# Nanobody variants against the lactose PTS EIIB domain

The target is the type-3 EIIB domain of the lactose-specific PTS EIICB component from Staphylococcus aureus.

Target sequence: QTNVLVLCAGGGTSGLLANALNKAAEEYHVPVKAAAGGYGAHMDIMKEYQLIILAPQVASNYEDIKQDTDRLGIKLAKTQGAEYIKLTRDGQAALDFVQQQFEN

Starting nanobody, numbered sequentially: EVQLLESGGGEVQPGGSLRLSCAASGFTVSTSIMSWYRQAPGKQREWVSIILANGVTNYAESVKGRFTISRDNAKNTLYLQMSSLRAEDTAVYYCARLATSKERLPPGGRRYYWGQGTLVTVKP

All structures and binding effects here are computed predictions, and experiments might show something different.

## Val56 to Ala, Ser101 to Ala, Arg111 to Lys

The starting nanobody has no reliable pose, so we cannot assign partners to Val56 in CDR2 or to Ser101 and Arg111 in CDR3. Changing all three is predicted to improve binding, and this variant becomes the template for further changes. Ala101 meets target Ala93 and hydrogen-bonds through its backbone to Asp96. Lys111 pairs with target Glu27 beside Tyr28, while Ala56 grazes target Thr2 and Pro31. Their contributions cannot be separated.

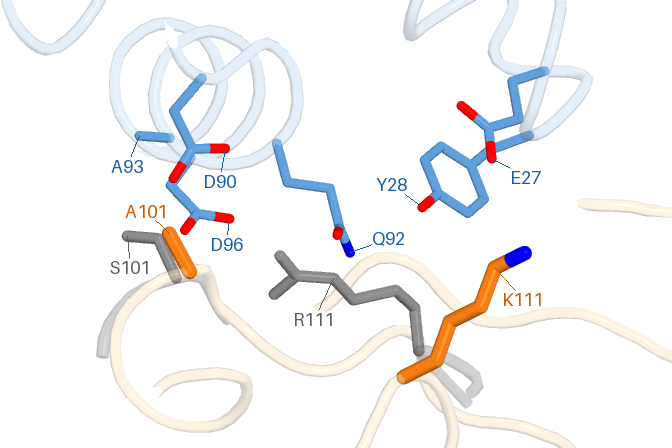
Ser101 to Ala and Arg111 to Lys (old gray, new orange), with target residues including Glu27, Tyr28, Ala93 and Asp96 in blue. Here and below, any dashes link polar atoms that lie close in one sampled model; the text goes by what most predictions agree on, which may be fewer bonds.

## Asn54 to Leu

Asn54 in CDR2 hydrogen-bonds to target Thr2 and leans against Phe102. With leucine, the ranking hardly moves, and the template stays. The Phe102 contact survives without the hydrogen bond, suggesting that bond is worth little here.

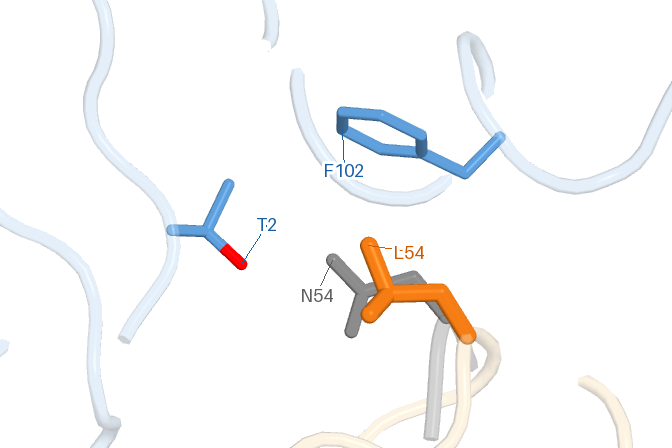
Asn54 to Leu beside target Thr2 and Phe102.

## Ala53 to Phe

Ala53 in CDR2 rests against target Gln99. Phenylalanine here is expected to reduce affinity. The ring reaches target Val98 and Phe102 as well, but binder Ile33, Asn54 and Asn58 lose contacts, so its bulk may be unsettling its surroundings.

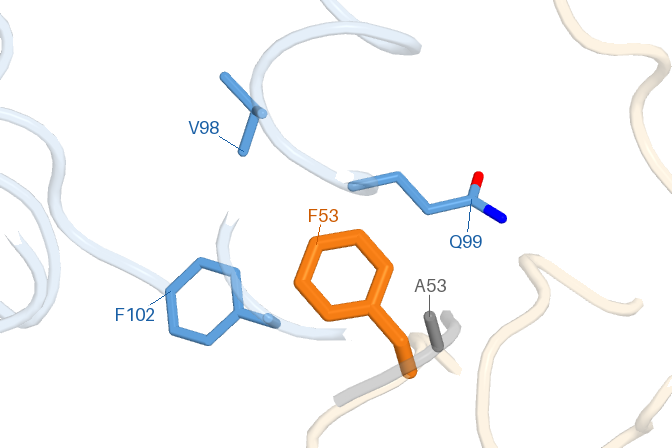
Ala53 to Phe with target Val98, Gln99 and Phe102.

## Leu52 to Ala, Ala53 to Phe

The same change now comes with a trimming of neighboring Leu52, which contacts target Val30, Pro31 and Gln99. This pair ranks higher and is carried forward. Ala52 only skims the surface, while Phe53 settles among target Thr2, Val30, Val32, Leu95, Val98, Gln99 and Phe102. Since phenylalanine alone ranks lower, the smaller neighbor probably lets the ring enter this largely hydrophobic pocket.

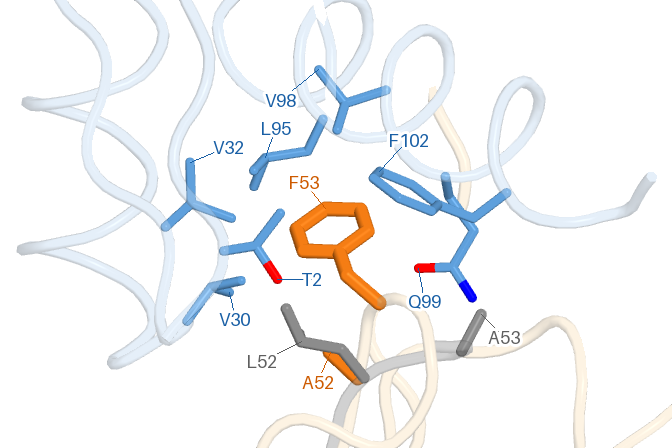
Leu52 to Ala and Ala53 to Phe near target Val30, Val32, Leu95 and Phe102, with the old binder superposed on the new pose.

## Asn58 to Trp, Ala101 to Lys

Asn58 in CDR2 touches target Pro31, and Ala101 sits against target Ala93 and Asp96. Enlarging both brings a large predicted loss. No dependable pose remains, so either side chain could be responsible.

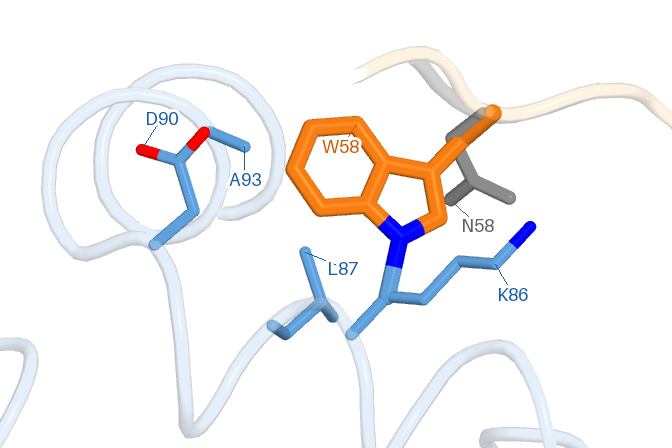
Asn58 to Trp with target Lys86, Leu87, Asp90 and Ala93, the old binder overlaid on the new pose.

## Ile50 to Leu, Ala101 to Arg

Ile50 in CDR2 lies against target His29 and Val30, and Ala101 again starts beside target Ala93 and Asp96. Predicted binding is about the same, and neither change is kept. Leu50 retains only Val30. Arg101 gains contact with the target but approaches its Lys86, where charge repulsion may cancel any benefit.

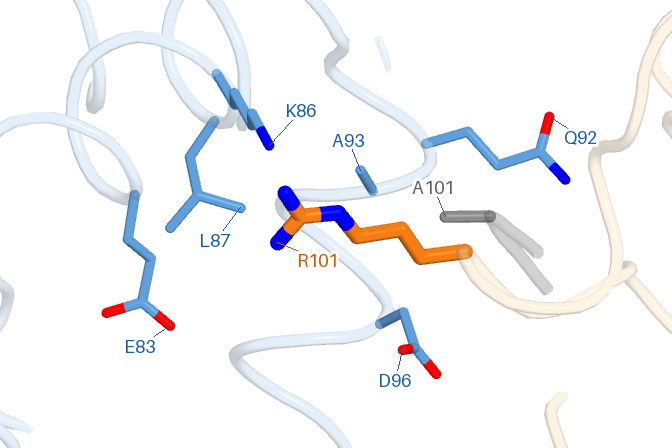
Ala101 to Arg near target Lys86, Ala93 and Asp96.

## Arg104 to Asn

Arg104 in CDR3 forms a salt bridge with target Asp90 and a hydrogen bond with Gln92. The asparagine variant ranks level with the template and is set aside. Asn104 finds no lasting partner, but the pose shifts and binder Asn54 regains its bond to target Thr2, perhaps compensating.

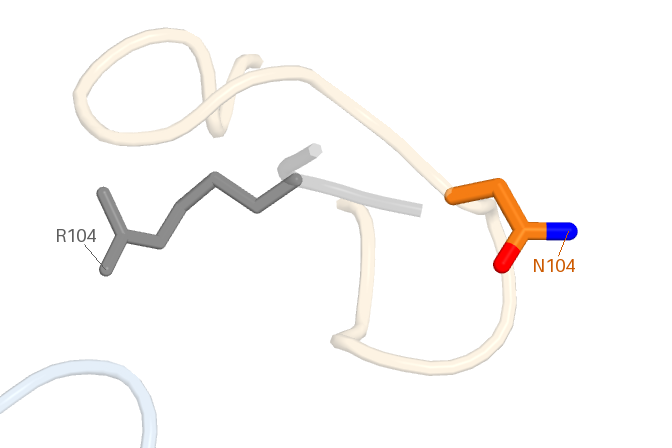
Arg104 to Asn, with the old binder superposed on the new pose and no target residue near enough to draw.

## Ala101 to Ser, Pro107 to Gly

Within CDR3, Ala101 contacts target Ala93 and Asp96, whereas Pro107 has no consistent partner. There is no clear predicted gain or loss, so the template stands. Ser101 hydrogen-bonds to Asp96, and binder Arg110 takes over from Lys111 against target Tyr28, apparently an even trade.

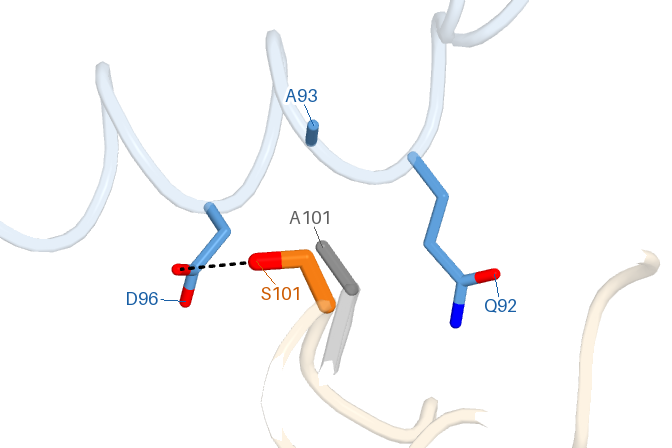
Ala101 to Ser with target Gln92, Ala93 and Asp96.

## Asn54 to Leu, Pro107 to Gly, Gly109 to Asp

Asn54 touches target Phe102, while Pro107 and Gly109 in CDR3 make no persistent contact. Together these changes are expected to enhance affinity, and all enter the template. Leu54 spans target Gln50 and Phe102, and binder Arg110 gains a backbone hydrogen bond to target Tyr28. Asp109 lies near the like-charged target Glu27. Better packing or a rearranged loop may outweigh that repulsion, but no single change can take the credit.

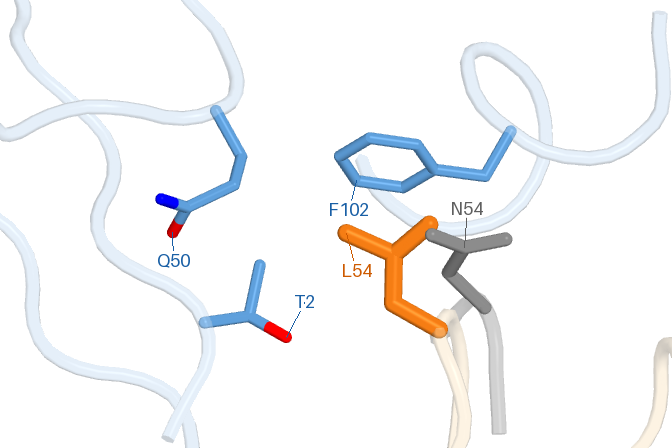
Asn54 to Leu with target Thr2, Gln50 and Phe102.

## Phe53 to Arg, Asp109 to Arg

Phe53 fills the pocket, its backbone bonded to target Thr2, and Asp109 sits near target Glu27. Two arginines are predicted to impair binding severely. Arg53 forms a salt bridge with target Glu103, and Arg109 just brushes target Gln92. The new ion pair probably cannot repay the loss of a buried ring.

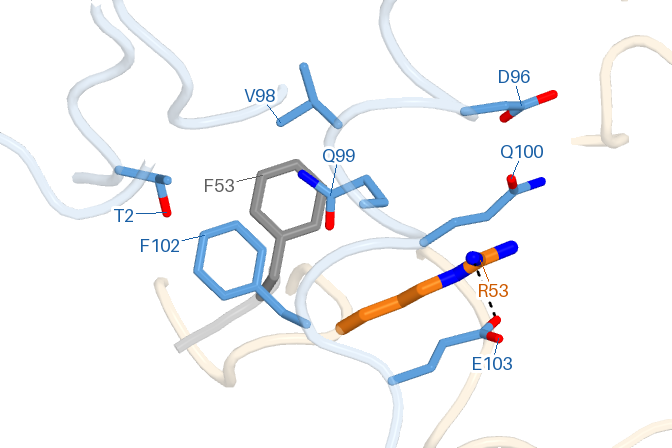
Phe53 to Arg near target Gln99, Phe102 and Glu103.

## Phe53 to Ala, Ala56 to Val, Ala101 to Ser

Besides Phe53 in its pocket, this variant alters Ala56, against target Gln1 and Pro31, and Ala101, against target Gln92 and Asp96. It ranks lower. Val56 keeps the same partners and Ser101 bonds to Asp96, but Ala53 cannot reach the target's valines. The vacated pocket is the likeliest cause.

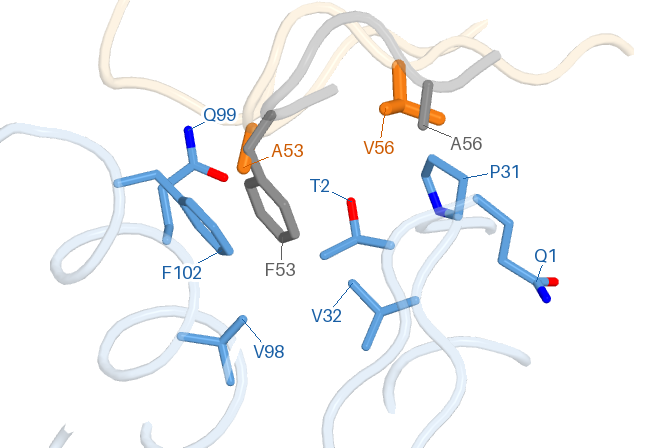
Phe53 to Ala and Ala56 to Val with target Pro31, Val32, Gln99 and Phe102.

## Phe53 to Gln, Arg110 to His, Tyr112 to Thr

In CDR3, Arg110 engages target Tyr28, Gln92 and Asp96, and Tyr112 also rests on Tyr28. Replacing both along with the pocket residue Phe53 gives a large predicted loss. The nanobody has no well-defined placement, plausibly because two loops lose their grip at once.

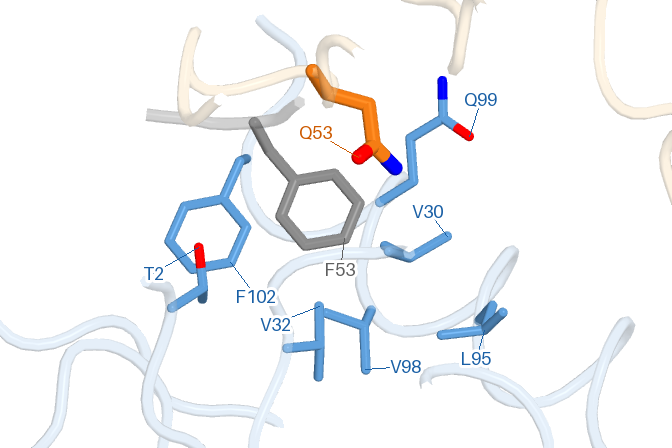
Phe53 to Gln with target Val30, Val32, Val98 and Phe102.

## Ala56 to Gly, Lys102 to Thr, Arg110 to Lys

Ala56 contacts target Gln1 and Pro31, Lys102 in CDR3 grazes target Asp96, and Arg110 holds the network just described. Expected affinity is essentially unchanged, and the template remains. The new residues make little contact, but binder Leu98 and Ala99 pick up target Gln92, and binder Thr100 meets Asp96. The loop seems to have alternative ways of covering this surface.

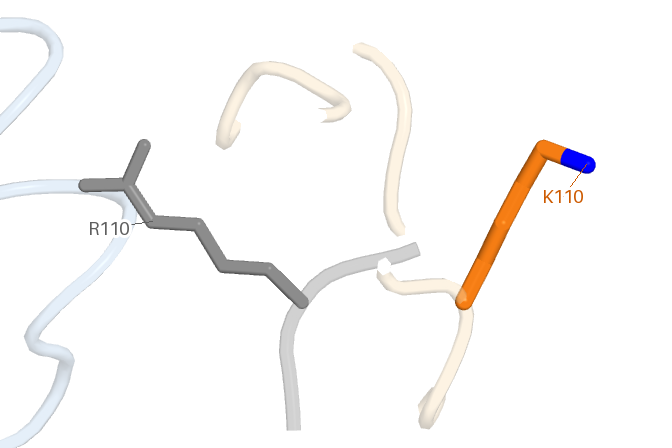
Arg110 to Lys, the old binder overlaid on the new pose, with no target residue within drawing range.

## Ile33 to Val, Phe53 to Ser, Ala56 to Val

Ile33 in CDR1 shares target Val30 and Gln99 with Phe53, while Ala56 meets target Gln1 and Pro31. This variant ranks far lower. Val56 keeps its partners, Val33 loses Val30, and Ser53 only hydrogen-bonds to Gln99. Lost hydrophobic burial is again the probable explanation, though the changes are not isolated.

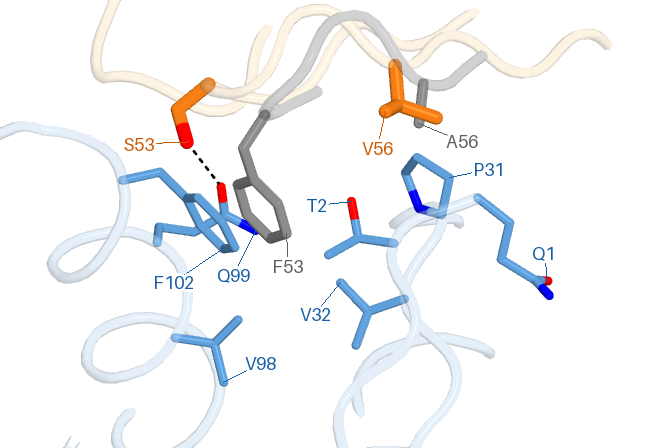
Phe53 to Ser and Ala56 to Val near target Pro31, Val32, Gln99 and Phe102.

## Thr31 to Pro

Thr31 in CDR1 touches target Glu103 and makes a backbone hydrogen bond to Gln99. Proline leaves predicted binding much as it is and is not adopted. It keeps the Glu103 contact but loses the bond, which therefore looks dispensable.

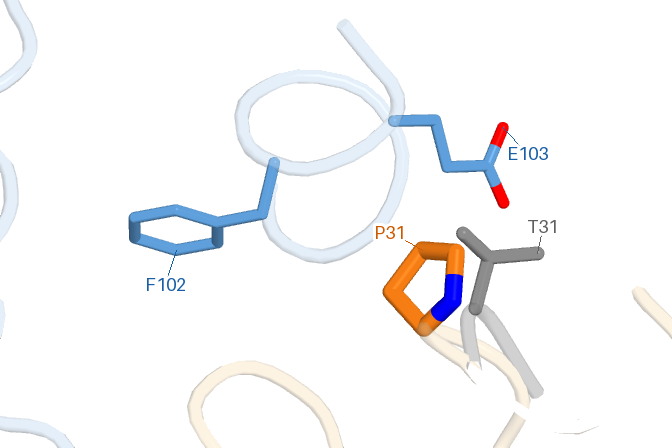
Thr31 to Pro beside target Phe102 and Glu103.

## Ala101 to Ser

Ala101 lies against target Gln92, its backbone bonded to Asp96. Serine alone yields a slight predicted gain and joins the template. Its hydroxyl adds a hydrogen bond to Asp96, and binder Ala99 and Thr100 gain contacts. The bond probably helps only modestly, which fits the neutral and lower rankings when serine comes with other changes.

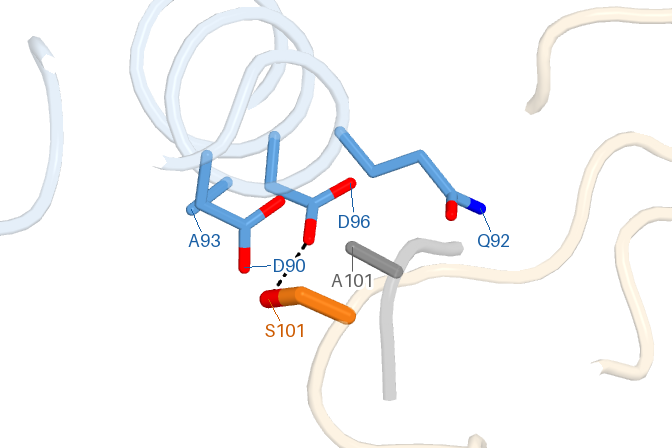
Ala101 to Ser among target Gln92, Ala93 and Asp96.

## Leu54 to Val, Ala56 to Trp, Thr100 to Arg

Leu54 covers target Gln50 and Phe102, Ala56 meets target Gln1 and Pro31, and Thr100 in CDR3 touches target Asp96. The combination is expected to reduce affinity. Trp56 bonds to target Thr2 and Arg100 pairs with target Asp96 and Glu103, but Val54 scarcely reaches Phe102. Binder Phe53 also loses Leu95, Phe102 and its bond to Thr2, which may outweigh the polar additions.

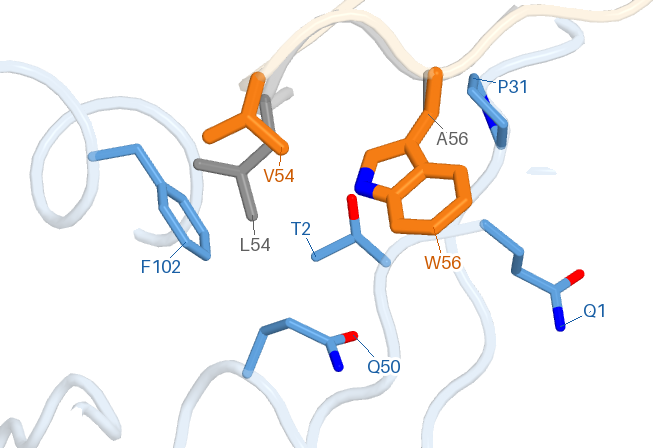
Leu54 to Val and Ala56 to Trp with target Thr2, Pro31, Gln50 and Phe102.

## Leu54 to Phe

Leu54, against target Gln50 and Phe102, now changes alone. Phenylalanine is predicted to impair binding sharply. The ring moves onto target Thr2 and Val32 while keeping Phe102, and binder Phe53 loses target Thr2 and Val30. The adjacent rings appear to compete for one pocket.

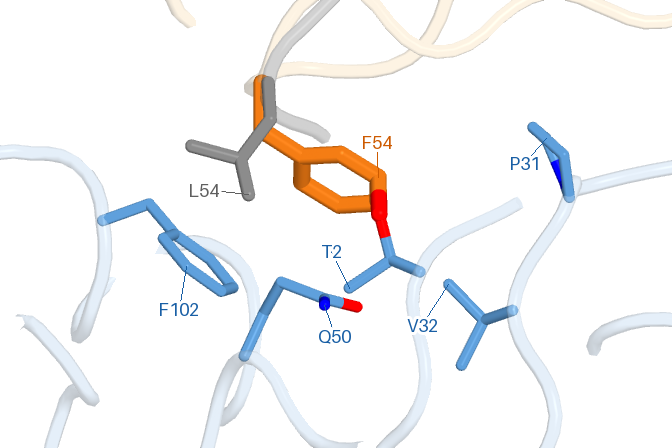
Leu54 to Phe near target Thr2, Val32, Gln50 and Phe102.

## Ala56 to Leu, Leu98 to His, Arg104 to Ser

Ala56 touches target Gln1 and Pro31. In CDR3, Leu98 rests on target Tyr28, and Arg104 bonds to target Asp90 and Gln92. The predicted loss is large. His98 keeps Tyr28, Ser104 disengages, and Leu56 shifts onto target Thr2 as binder Phe53 loses Thr2 and Val30. Since replacing Arg104 is tolerated in an earlier template, crowding by Leu56 is a plausible but unproven cause.

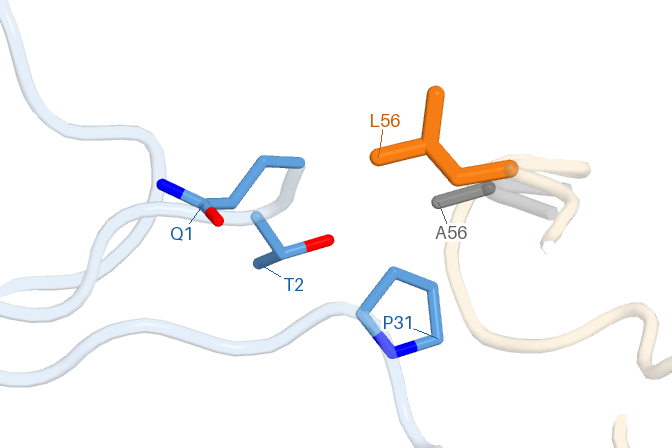
Ala56 to Leu with target Gln1, Thr2 and Pro31.

## The resulting design and what the target favors

The best design carries Leu52 to Ala, Ala53 to Phe, Asn54 to Leu, Val56 to Ala, Pro107 to Gly, Gly109 to Asp and Arg111 to Lys, with position 101 back at serine. It ranks far higher than the start and has a confidently predicted interface.

Final sequence: EVQLLESGGGEVQPGGSLRLSCAASGFTVSTSIMSWYRQAPGKQREWVSIIAFLGATNYAESVKGRFTISRDNAKNTLYLQMSSLRAEDTAVYYCARLATSKERLPGGDRKYYWGQGTLVTVKP

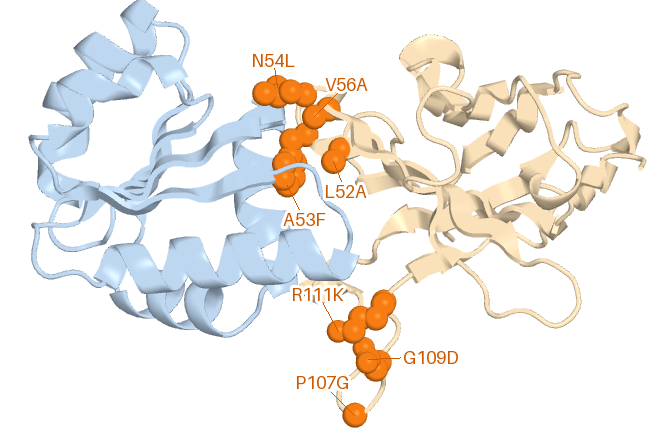
The whole complex, with the target pale blue, the binder pale orange and side chains that differ from the start as orange spheres.

Above all, the predictions favor phenylalanine at binder position 53, seated among target Val30, Val32, Leu95, Val98 and Phe102. Its neighbors need to leave it room, with alanine at 52, leucine at 54 and probably a small residue at 56.

In CDR3, they favor a small side chain at 101, with serine slightly ahead beside target Asp96. Binder Leu98, Lys111 and Tyr112 cover target Tyr28, while the salt bridges from binder positions 104 and 110 appear replaceable.

The predictions disfavor variants that exchange Phe53 for a small or polar residue, or crowd it with an aromatic at 54 or bulk at 56. Added salt bridges do not rescue the variants that disturb this ring.